The target is the cyclin N-terminal domain of human Cyclin-J.

Target sequence (residues cited without a prefix): DIHQALRYKELKLPSYKGQSPQLSLRRYFADLIAIVSNRFTLCPSARHLAVYLLDLFMDRYDISIQQLHLVALSCLLLASKFEEKEDSVPKLEQLNSLGCMTNMNLVLTKQNLLHMELLLLETFQWNLC

Starting antibody Fv (heavy chain H: and light chain L:, each numbered sequentially): VH: QVQLQQSGPRLVRPSQTLSLTCAISGDSITNTDYAWSWIRQSPSRGLEWLGRTSYQRSWSNEYAVSVKSRITVNPDTSRNQFTLQLNSVTPEDTALYYCARDLNPIVTPAFDYWGQGTLVTVSS VL: QSALTQPASVSGSPGQSITISCTGTSSDVGRNSAITWYQQHPDKAPKVLLYYDRRRPSGVSSRFSGSKSGNTASLTISGLQAEDQADYHCSSRGSSDYAVFGGGTKLTVL

Co-folded model of the target and the binder:
């Protein structure tokens, strides 16, 4: 289960100083994005854009591993809005039903998504156009 | 329009429980977009976040480390309000107490609506 | 006390621009936290000015702007007006507590 793998990696991560724990986290969340995008049959360009957005976010912000799930799914949703037809974009309810979300008691709300999309677009807008 | 109306006693004796209520109008305490916090302000300590309650799949609470052993924040959905209970108060708990709504954005809190404030004095 | 350090006071004349700093310490969420700014007039509750370092909620004047470099966020008030005289607080997520506040900055308009 994704939740168990995330918990295992979280418990094993060392305190970052002169190390690259962000590379392990980046790989983990890139894998999460790939798994979720495959489940929703998203095109490769949506997946690649989502990972790109997440990388930009992680370069600028440190937040908990639990909250990074909210950010990763927000990146995926935003990327799918750019790269997919409207009816192919995953619904927020579908993402909130994923096992990793329910097992960690996480909810990505409509307002969370709005604020995160605005942060991503405002902070990184020059990198999208 | 969202308003937060505070009530409760303004004088509390040492060792007793401080109890305040925040009534919400113009929004629902179960609105999953927001969280609901208590914050206090004193000249010596400035603004201090004390605790929050939020409803997502269920109710969850978080409390500041400094008061964690003494604090309870309780939602009351039938009255659309939430309460602060702070046990075993001392004069150092004398402060202006606020309730606040949190936009609850990912990464950082942002308190957009605040109650009017209640100055609570802890004194014999 | 606070994981976020602000100058105790700043002053400026009407029409000028002033900047208030907010610096994170090693014990907060670190330099990569997002900062929320509040304005507080005497005897009033704080009012949110900016969140996510620079995003203005509806109804906040464009004279208030924010930036962040390294471990320091800055609130800039351009075209200083008498009603800007107030206390200004920064806030972020703390390492242990959901929210932490800076010590506050008293702005005096001369």
């Amino acid at each position: 289960d994704i939740h168990q793998a995330l918990r295992y990696k979280e418990l094993k991560l060392p305190s970052y100083k002169g190390q690259s724990p962000q590379l392990s986290l980046r790989r983990y969340f890139a894998d999460l994005i790939a798994i979720v995008s495959n489940r929703f049959t998203l095109c490769p360009s949506a997946r690649h854009l989502a990972v790109y957005l997440l990388d930009l976010f992680m370069d600028r912000y440190d937040i908990s591993i639990q909250q990074l799930h909210l950010v990763a799914l927000s990146c995926l949703l935003l990327a799918s809005k750019f790269e997919e037809k409207e009816d192919s974009v995953p619904k927020l309810e579908q993402l909130n039903s994923l096992g990793c979300m329910t097992n960690m008691n996480l909810v990505l709300t409509k307002q969370n998504l709005l604020h995160m999309e605005l942060l991503l677009l405002e902070t990184f807008q020059w990198n999208l156009c | 329009q969202v308003q937060l109306q505070q009530s409760g006693p303004r004088l509390v004796r040492p060792s007793q429980t401080l109890s305040l209520t925040c009534a919400i109008s113009g929004d629902s305490i179960t609105n999953t977009d927001y969280a609901w916090s208590w914050i206090r302000q004193s000249p010596s300590r400035g603004l201090e976040w004390l605790g929050r309650t939020s409803y997502q799949r269920s109710w969850s609470n978080e409390y500041a480390v400094s008061v964690k052993s003494r604090i309870t924040v309780n939602p009351d959905t039938s009255r659309n309000q939430f309460t602060l209970q702070l046990n075993s108060v001392t004069p150092e708990d004398t402060a202006l107490y606020y309730c606040a709504r949190d936009l609850n954005p990912i990464v950082t809190p942002a308190f957009d609506y605040w109650g009017q404030g209640t100055l609570v004095t802890v004194s014999s | 006390q606070s994981a976020l350090t602000q100058p105790a006071s700043v002053s400026g004349s009407p029409g000028q621009s002033i900047t208030i700093s907010c610096t994170g310490t090693s014990s907060d969420v670190g330099r990569n936290s997002a900062i929320t700014w509040y304005q507080q007039h005497p005897d009033k509750a704080p009012k949110v000015l900016l969140y996510y370092d620079r995003r203005r909620p509806s109804g906040v004047s464009s004279r208030f702007s924010g930036s962040k470099s390294g471990n320091t966020a800055s609130l800039t008030i351009s075209g200083l007006q008498a009603e800007d005289q107030a206390d200004y607080h920064c806030s972020s997520r703390g390492s242990s507590d959901y929210a932490v506040f800076g010590g506050g900055t008293k702005l005096t308009v001369l």

All structures and binding outcomes here are computed predictions, not measurements.

Round 1 makes the change L:A34L in CDR-L1, where the alanine only grazes the target's Tyr61. For binding to the target, the change is predicted to be slightly beneficial, and this variant becomes the reference. The leucine rests against Tyr61, probably because its longer nonpolar side chain reaches the ring more easily. Elsewhere, H:Asp33 gains a hydrogen bond to Thr109, while the H:Asn104 backbone loses one to Asn112.

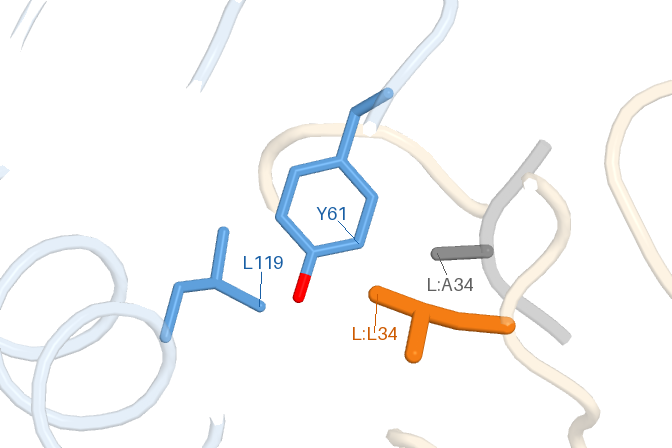
L:A34L beside Tyr61 and Leu119, with the old side chain in gray, the new one in orange and target residues in blue. Each close-up shows one of several predicted models, with close polar atoms joined by dashes; the discussion ignores those that don't recur across predictions.

Round 2 tries H:S60R/L:D53N, in CDR-H2 and CDR-L2, where neither original residue keeps a steady contact with the target. The resulting binder is predicted to fall far short of the reference, and the pair is dropped. H:Arg60 lies against Asn105 and hydrogen-bonds to the backbone of Met104 and Asn105, while L:Asn53 just brushes Tyr61. The backbones of H:Asp33 and H:Leu103 lose their hydrogen bonds to Gln111. These losses may outweigh the new contacts, though neither change can be blamed alone.

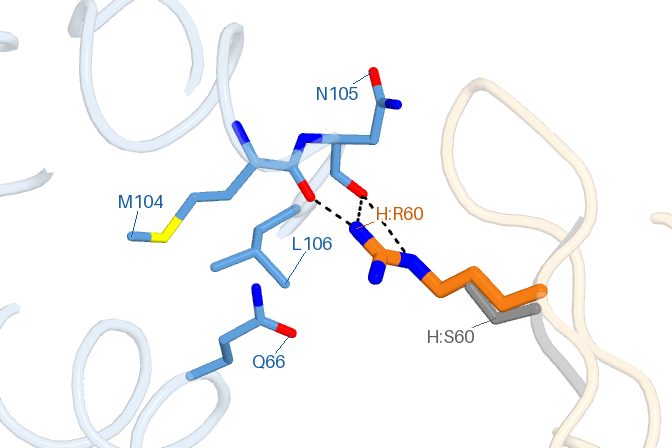
H:S60R with the target's Gln66, Met104, Asn105 and Leu106.

Round 3 introduces H:L103Q/H:I106S in CDR-H3. H:Leu103 bonds to Gln111 through its backbone, and H:Ile106 sits against Val71 and Met116. Against the target, this variant is expected to perform far worse than the reference. It has no reliable modeled pose, so its contacts cannot be read. Replacing two nonpolar side chains with polar ones plausibly deprives the loop of hydrophobic packing.

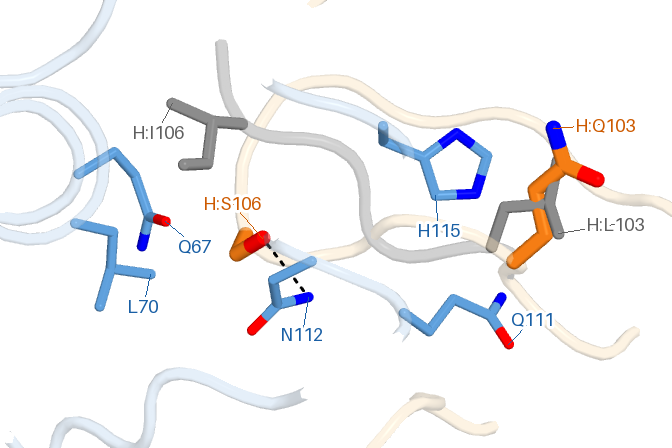
H:L103Q/H:I106S, with the old binder laid onto the new pose, near Gln67, Leu70, Gln111, Asn112 and His115.

Round 4 makes H:I106V alone, trimming a carbon from the side chain that meets Val71 and Met116. The change is harmful to predicted binding, so the isoleucine stays. The valine touches Asn112 and Met116 but not Val71. Neighboring H:Val107 loses Tyr61, and L:Arg54 loses its salt bridge to Glu122. Since valine is also nonpolar and branched, reach seems to matter between these target helices.

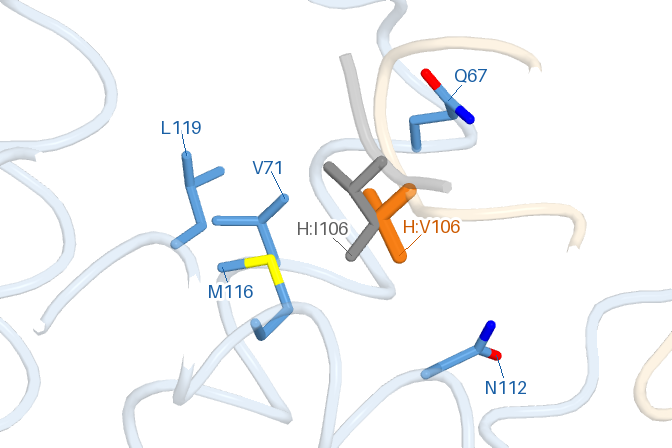
H:I106V among the target's Gln67, Val71, Asn112, Met116 and Leu119.

Round 5 tests H:P105Y/L:R55W. The CDR-H3 proline lies against His115, and the CDR-L2 arginine against Leu118. Carrying both changes, the binder underperforms the reference by a wide margin in modeled binding. H:Tyr105 keeps His115 and adds Gln111, but L:Trp55 finds no stable contact, and H:Ile106 comes off Val71. A rigid indole may be a poor substitute for arginine's flexible chain, or the tyrosine may shift CDR-H3.

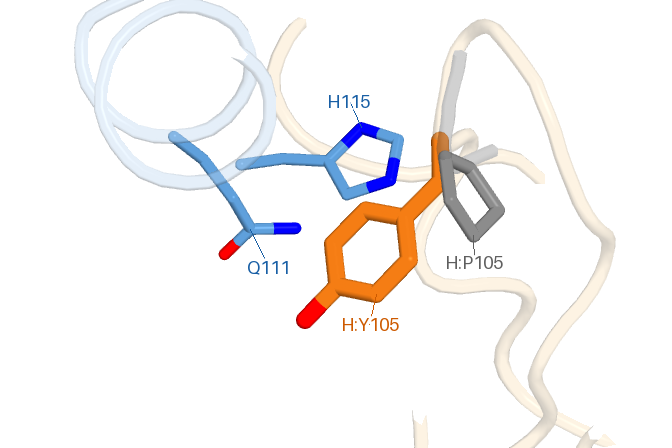
H:P105Y next to the target's Gln111 and His115.

Round 6 brings in H:T32S/L:D53N. The CDR-H1 threonine lightly touches Thr109, and the aspartate has no regular partner on the target. This variant is predicted to perform better than the reference and takes its place. H:Ser32 only skims Val107 and Thr109, whereas L:Asn53 rests on Glu122 and hydrogen-bonds to it. H:Val107 also gains Leu119, and L:Asn32 bonds to the target's Arg60. A neutral amide should suit the acidic Glu122 better than aspartate does. However, L:D53N did not make this bond in round 2, so the credit belongs to the pair.

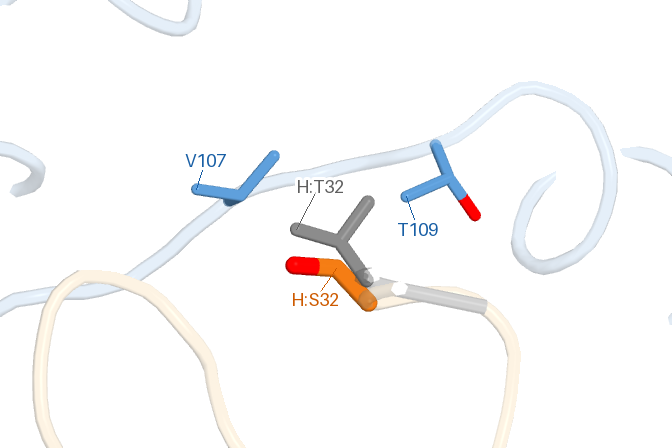
H:T32S near the target's Val107 and Thr109.

Round 7 adds H:S60R/L:R55I to a reference that now carries H:T32S/L:A34L/L:D53N. H:Ser60 has no lasting contact, and L:Arg55 leans on Leu118. For binding to the target, the pair is computed to be harmful. L:Ile55 preserves the Leu118 contact, and H:Arg60 again bonds to the backbone of Met104 and Asn105, now touching Leu106. L:Asn32 loses its bond to the target's Arg60. The cost could come from this placement of H:Arg60 or from removing a light-chain positive charge in the vicinity of Glu122.

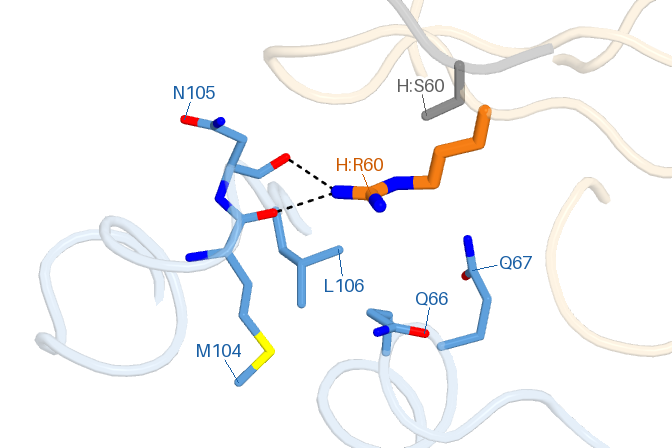
H:S60R with the target's Gln66, Gln67, Met104, Asn105 and Leu106.

Round 8 examines H:V107T/L:R55Y. The CDR-H3 valine contacts Tyr61 and Leu119, and the arginine contacts Leu118. This binder is predicted to trail far behind the reference. L:Tyr55 still meets Leu118, but H:Thr107 makes only glancing contact with Ile63, Met116 and Leu119, and the L:Asn32 bond to the target's Arg60 is lost. Looser packing on this nonpolar patch is a possible cause, though its effect cannot be separated from the loss of L:Arg55.

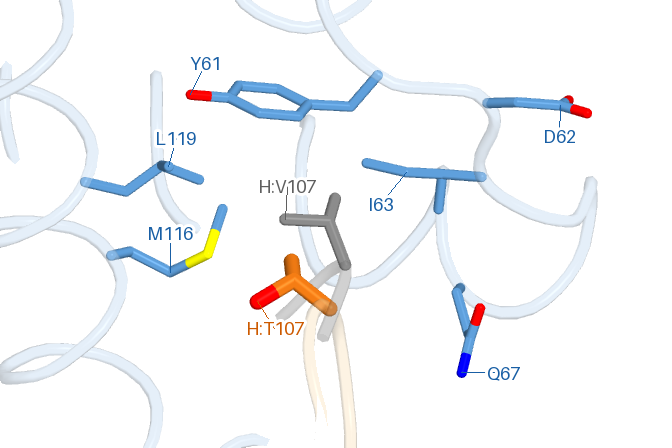
H:V107T amid the target's Tyr61, Ile63, Met116 and Leu119.

Round 9 turns to H:D33H/H:Q56I. In CDR-H1, the aspartate hydrogen-bonds to Thr109 and holds Gln111 through packing and a backbone bond. In CDR-H2, the glutamine brushes Leu70, Asn105, Leu106 and Val107. Against the target, the variant performs far worse than the reference in the prediction. No trustworthy pose emerges, so contacts cannot explain the result. One possibility is that histidine's ring fits poorly where the small aspartate sat.

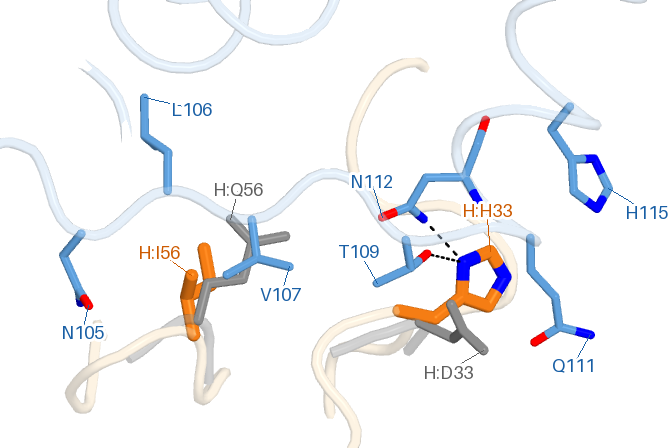
H:D33H/H:Q56I with the target's Asn105, Leu106, Val107, Thr109 and Gln111.

Round 10 places two leucines in CDR-H3 with H:P105L/H:V107L, replacing the proline on His115 and the valine on Tyr61 and Leu119. The pair is essentially inconsequential for predicted binding, and the reference stands. H:Leu105 retains His115, while H:Leu107 touches Tyr61 and Ile63 and forms a backbone bond to Gln67. CDR-H2 gains backbone bonds to Asn105, but H:Asp33 loses its Thr109 bond and its packing on Gln111. The gains and losses may cancel.

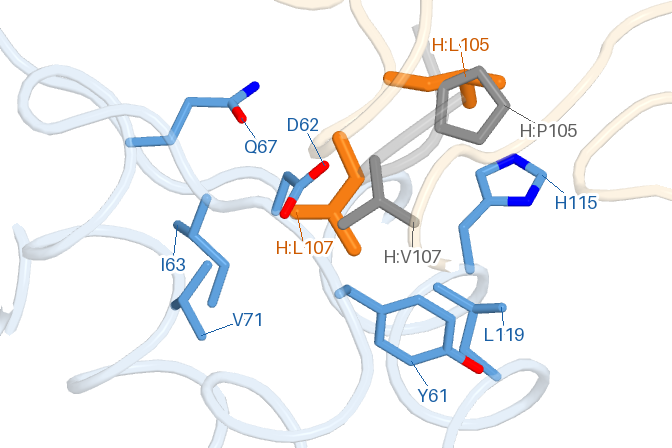
H:P105L/H:V107L near the target's Tyr61, Ile63, Gln67, His115 and Leu119.

Round 11 tries H:V107L/L:R93Y. The valine sits on Tyr61 and Leu119, while the CDR-L3 arginine has no consistent contact. With these changes, the binder probably underperforms the reference in modeled binding, and it is not kept. H:Leu107 covers Tyr61, Ile63 and Leu119, and L:Tyr93 meets Gln67 with a hydrogen bond. These contacts look reasonable and do not explain a decline, although H:Tyr34 does lose its packing on Gln111.

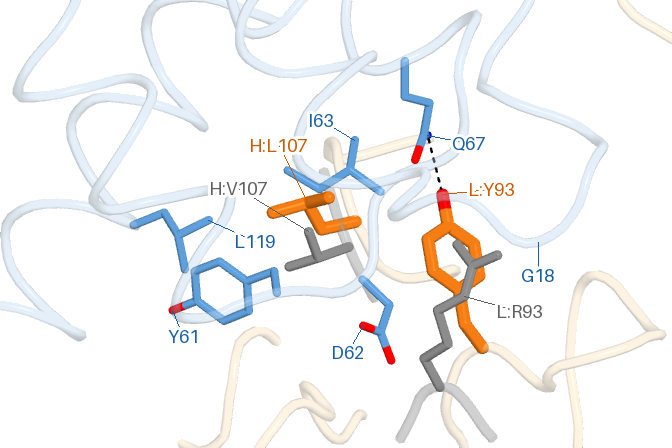
H:V107L/L:R93Y with the target's Tyr61, Asp62, Ile63, Gln67 and Leu119.

Round 12 makes the single change H:Q56F, at the glutamine that skims Leu70 and the target loop from Asn105 to Val107. The variant is expected to perform worse against the target than the reference. The phenylalanine presses on Leu70, Leu106 and Val107 and forms a backbone-to-backbone bond with Leu106. Across the interface, however, L:Asn32 loses its bond to the target's Arg60, L:Tyr51 its packing on His115, and L:Arg55 its packing on Leu118. The ring may improve its local fit by tilting the light chain away.

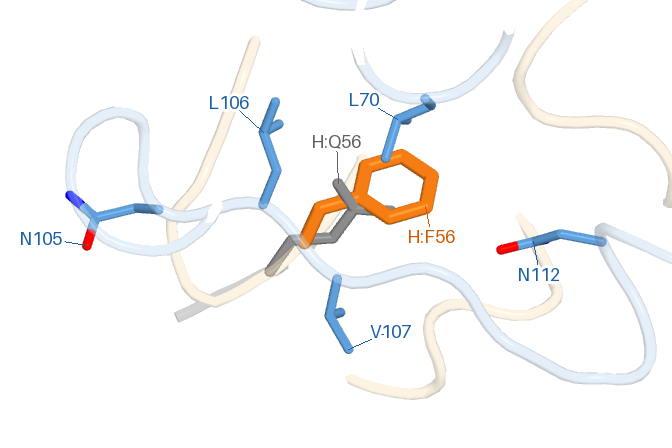
H:Q56F beside the target's Leu70, Asn105, Leu106, Val107 and Asn112.

Round 13 tests H:D33Q/H:V107N, replacing the aspartate on Thr109 and Gln111 and the valine on Tyr61 and Leu119. For binding to the target, the pair is predicted to make little difference, and it is not carried forward. H:Gln33 lies against Thr109 and Gln111 and hydrogen-bonds to the latter. H:Asn107 keeps Tyr61 but not Leu119, and H:Ile106 picks up Phe57. A polar residue can thus replace H:Val107 in this setting, perhaps because other contacts compensate.

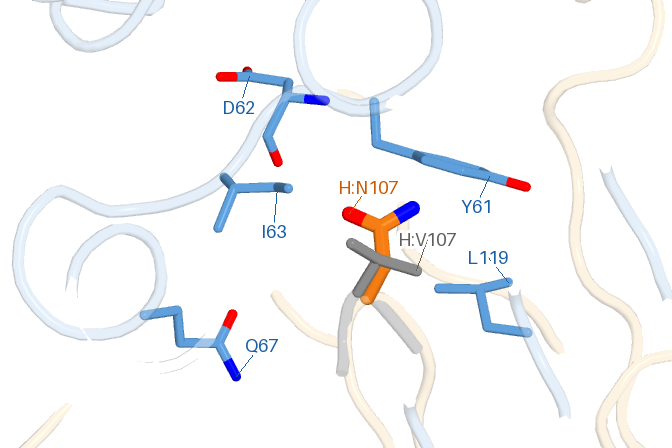
H:V107N near the target's Tyr61, Asp62, Ile63, Gln67 and Leu119.

Round 14 introduces H:P105H/L:L34W. The proline touches His115, and the leucine touches Tyr61 and Leu119. The binder carrying this pair falls far below the reference in computed binding. Its placement on the target is too uncertain to assign contacts. Tryptophan may be too bulky for the space by Tyr61, or the histidine may disturb CDR-H3.

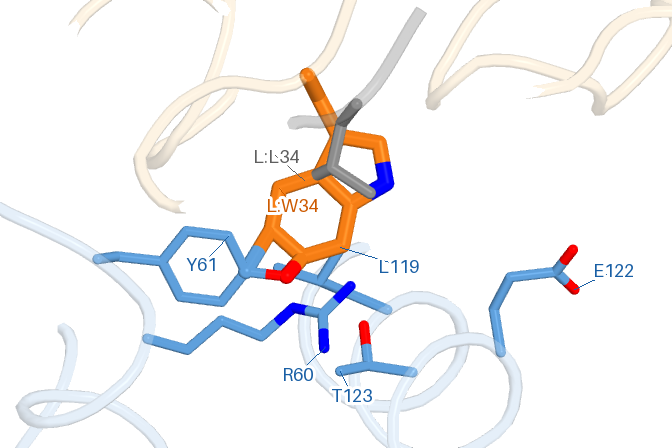
L:L34W with the target's Arg60, Tyr61, Leu119, Glu122 and Thr123.

Round 15 applies H:S60R/L:L34A. The serine has no steady partner, and the leucine on Tyr61 and Leu119 reverts to the starting alanine. Against the target, this variant is predicted to perform better than the reference and replaces it. H:Arg60 now hydrogen-bonds to Ser64 and Gln66 and lies along Gln67, a different site from the one it takes in rounds 2 and 7. L:Ala34 bonds to Tyr61 through its backbone, while H:Val107 gains Phe57, H:Thr108 gains Leu119 and L:Arg93 gains Ile63. The smaller alanine may let the Fv settle into a position that suits H:Arg60, though neither change is tested alone on this reference.

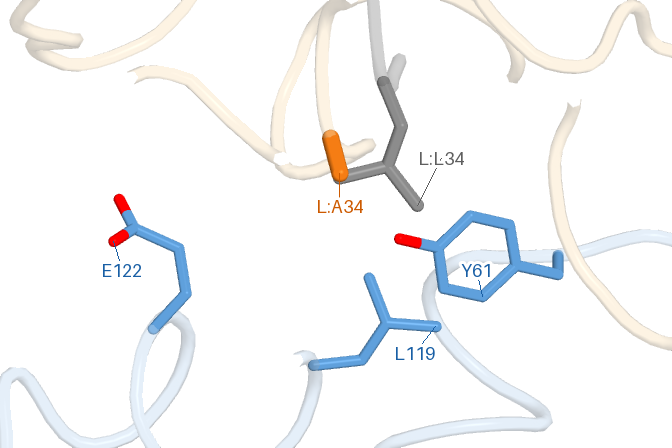
L:L34A beside the target's Tyr61, Leu119 and Glu122.

The round 15 design is the best overall. It differs from the start by H:T32S/H:S60R/L:D53N and is predicted to bind far better, with a confidently modeled interface.

Final sequence: VH: QVQLQQSGPRLVRPSQTLSLTCAISGDSITNSDYAWSWIRQSPSRGLEWLGRTSYQRSWRNEYAVSVKSRITVNPDTSRNQFTLQLNSVTPEDTALYYCARDLNPIVTPAFDYWGQGTLVTVSS VL: QSALTQPASVSGSPGQSITISCTGTSSDVGRNSAITWYQQHPDKAPKVLLYYNRRRPSGVSSRFSGSKSGNTASLTISGLQAEDQADYHCSSRGSSDYAVFGGGTKLTVL

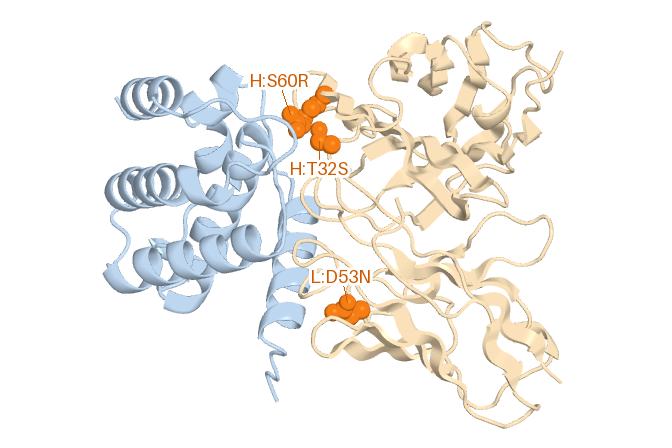
The whole final complex, with the target in pale blue, the binder in pale orange and the side chains of H:T32S/H:S60R/L:D53N as orange spheres.

The predictions favor a binder that lays medium-sized, mostly nonpolar CDR-H3 side chains across the target's helices. H:Ile106 meets Leu70 and Asn112 and does better than the shorter valine. H:Val107 covers Phe57, Tyr61, Ile63, Met116 and Leu119, with H:Thr108 alongside. Leucine or asparagine can stand in for H:Val107 in certain pairs, but without a gain.

Around this center, the predictions favor side chains that can hydrogen-bond. H:Asp33 holds Thr109 and Gln111, with the small H:Ser32 beside it, and H:Arg57 bonds to the backbone of Asn96 and Leu106. In CDR-L2, aromatic L:Tyr52 covers His115, Leu118 and Leu119, while neutral L:Asn53 and positive L:Arg54 engage Glu122. H:Arg60 is favored only in the design where it reaches Ser64 and Gln66, together with the small L:Ala34.

The clearest things to avoid are shortening H:Ile106 and replacing H:Gln56 with phenylalanine. Evidence from paired changes also argues against replacing L:Arg55, or putting aromatic rings in place of H:Asp33, H:Pro105 or L:Ala34. In these models, added local contact is not enough, and a change is best judged by whether both chains stay seated on the target.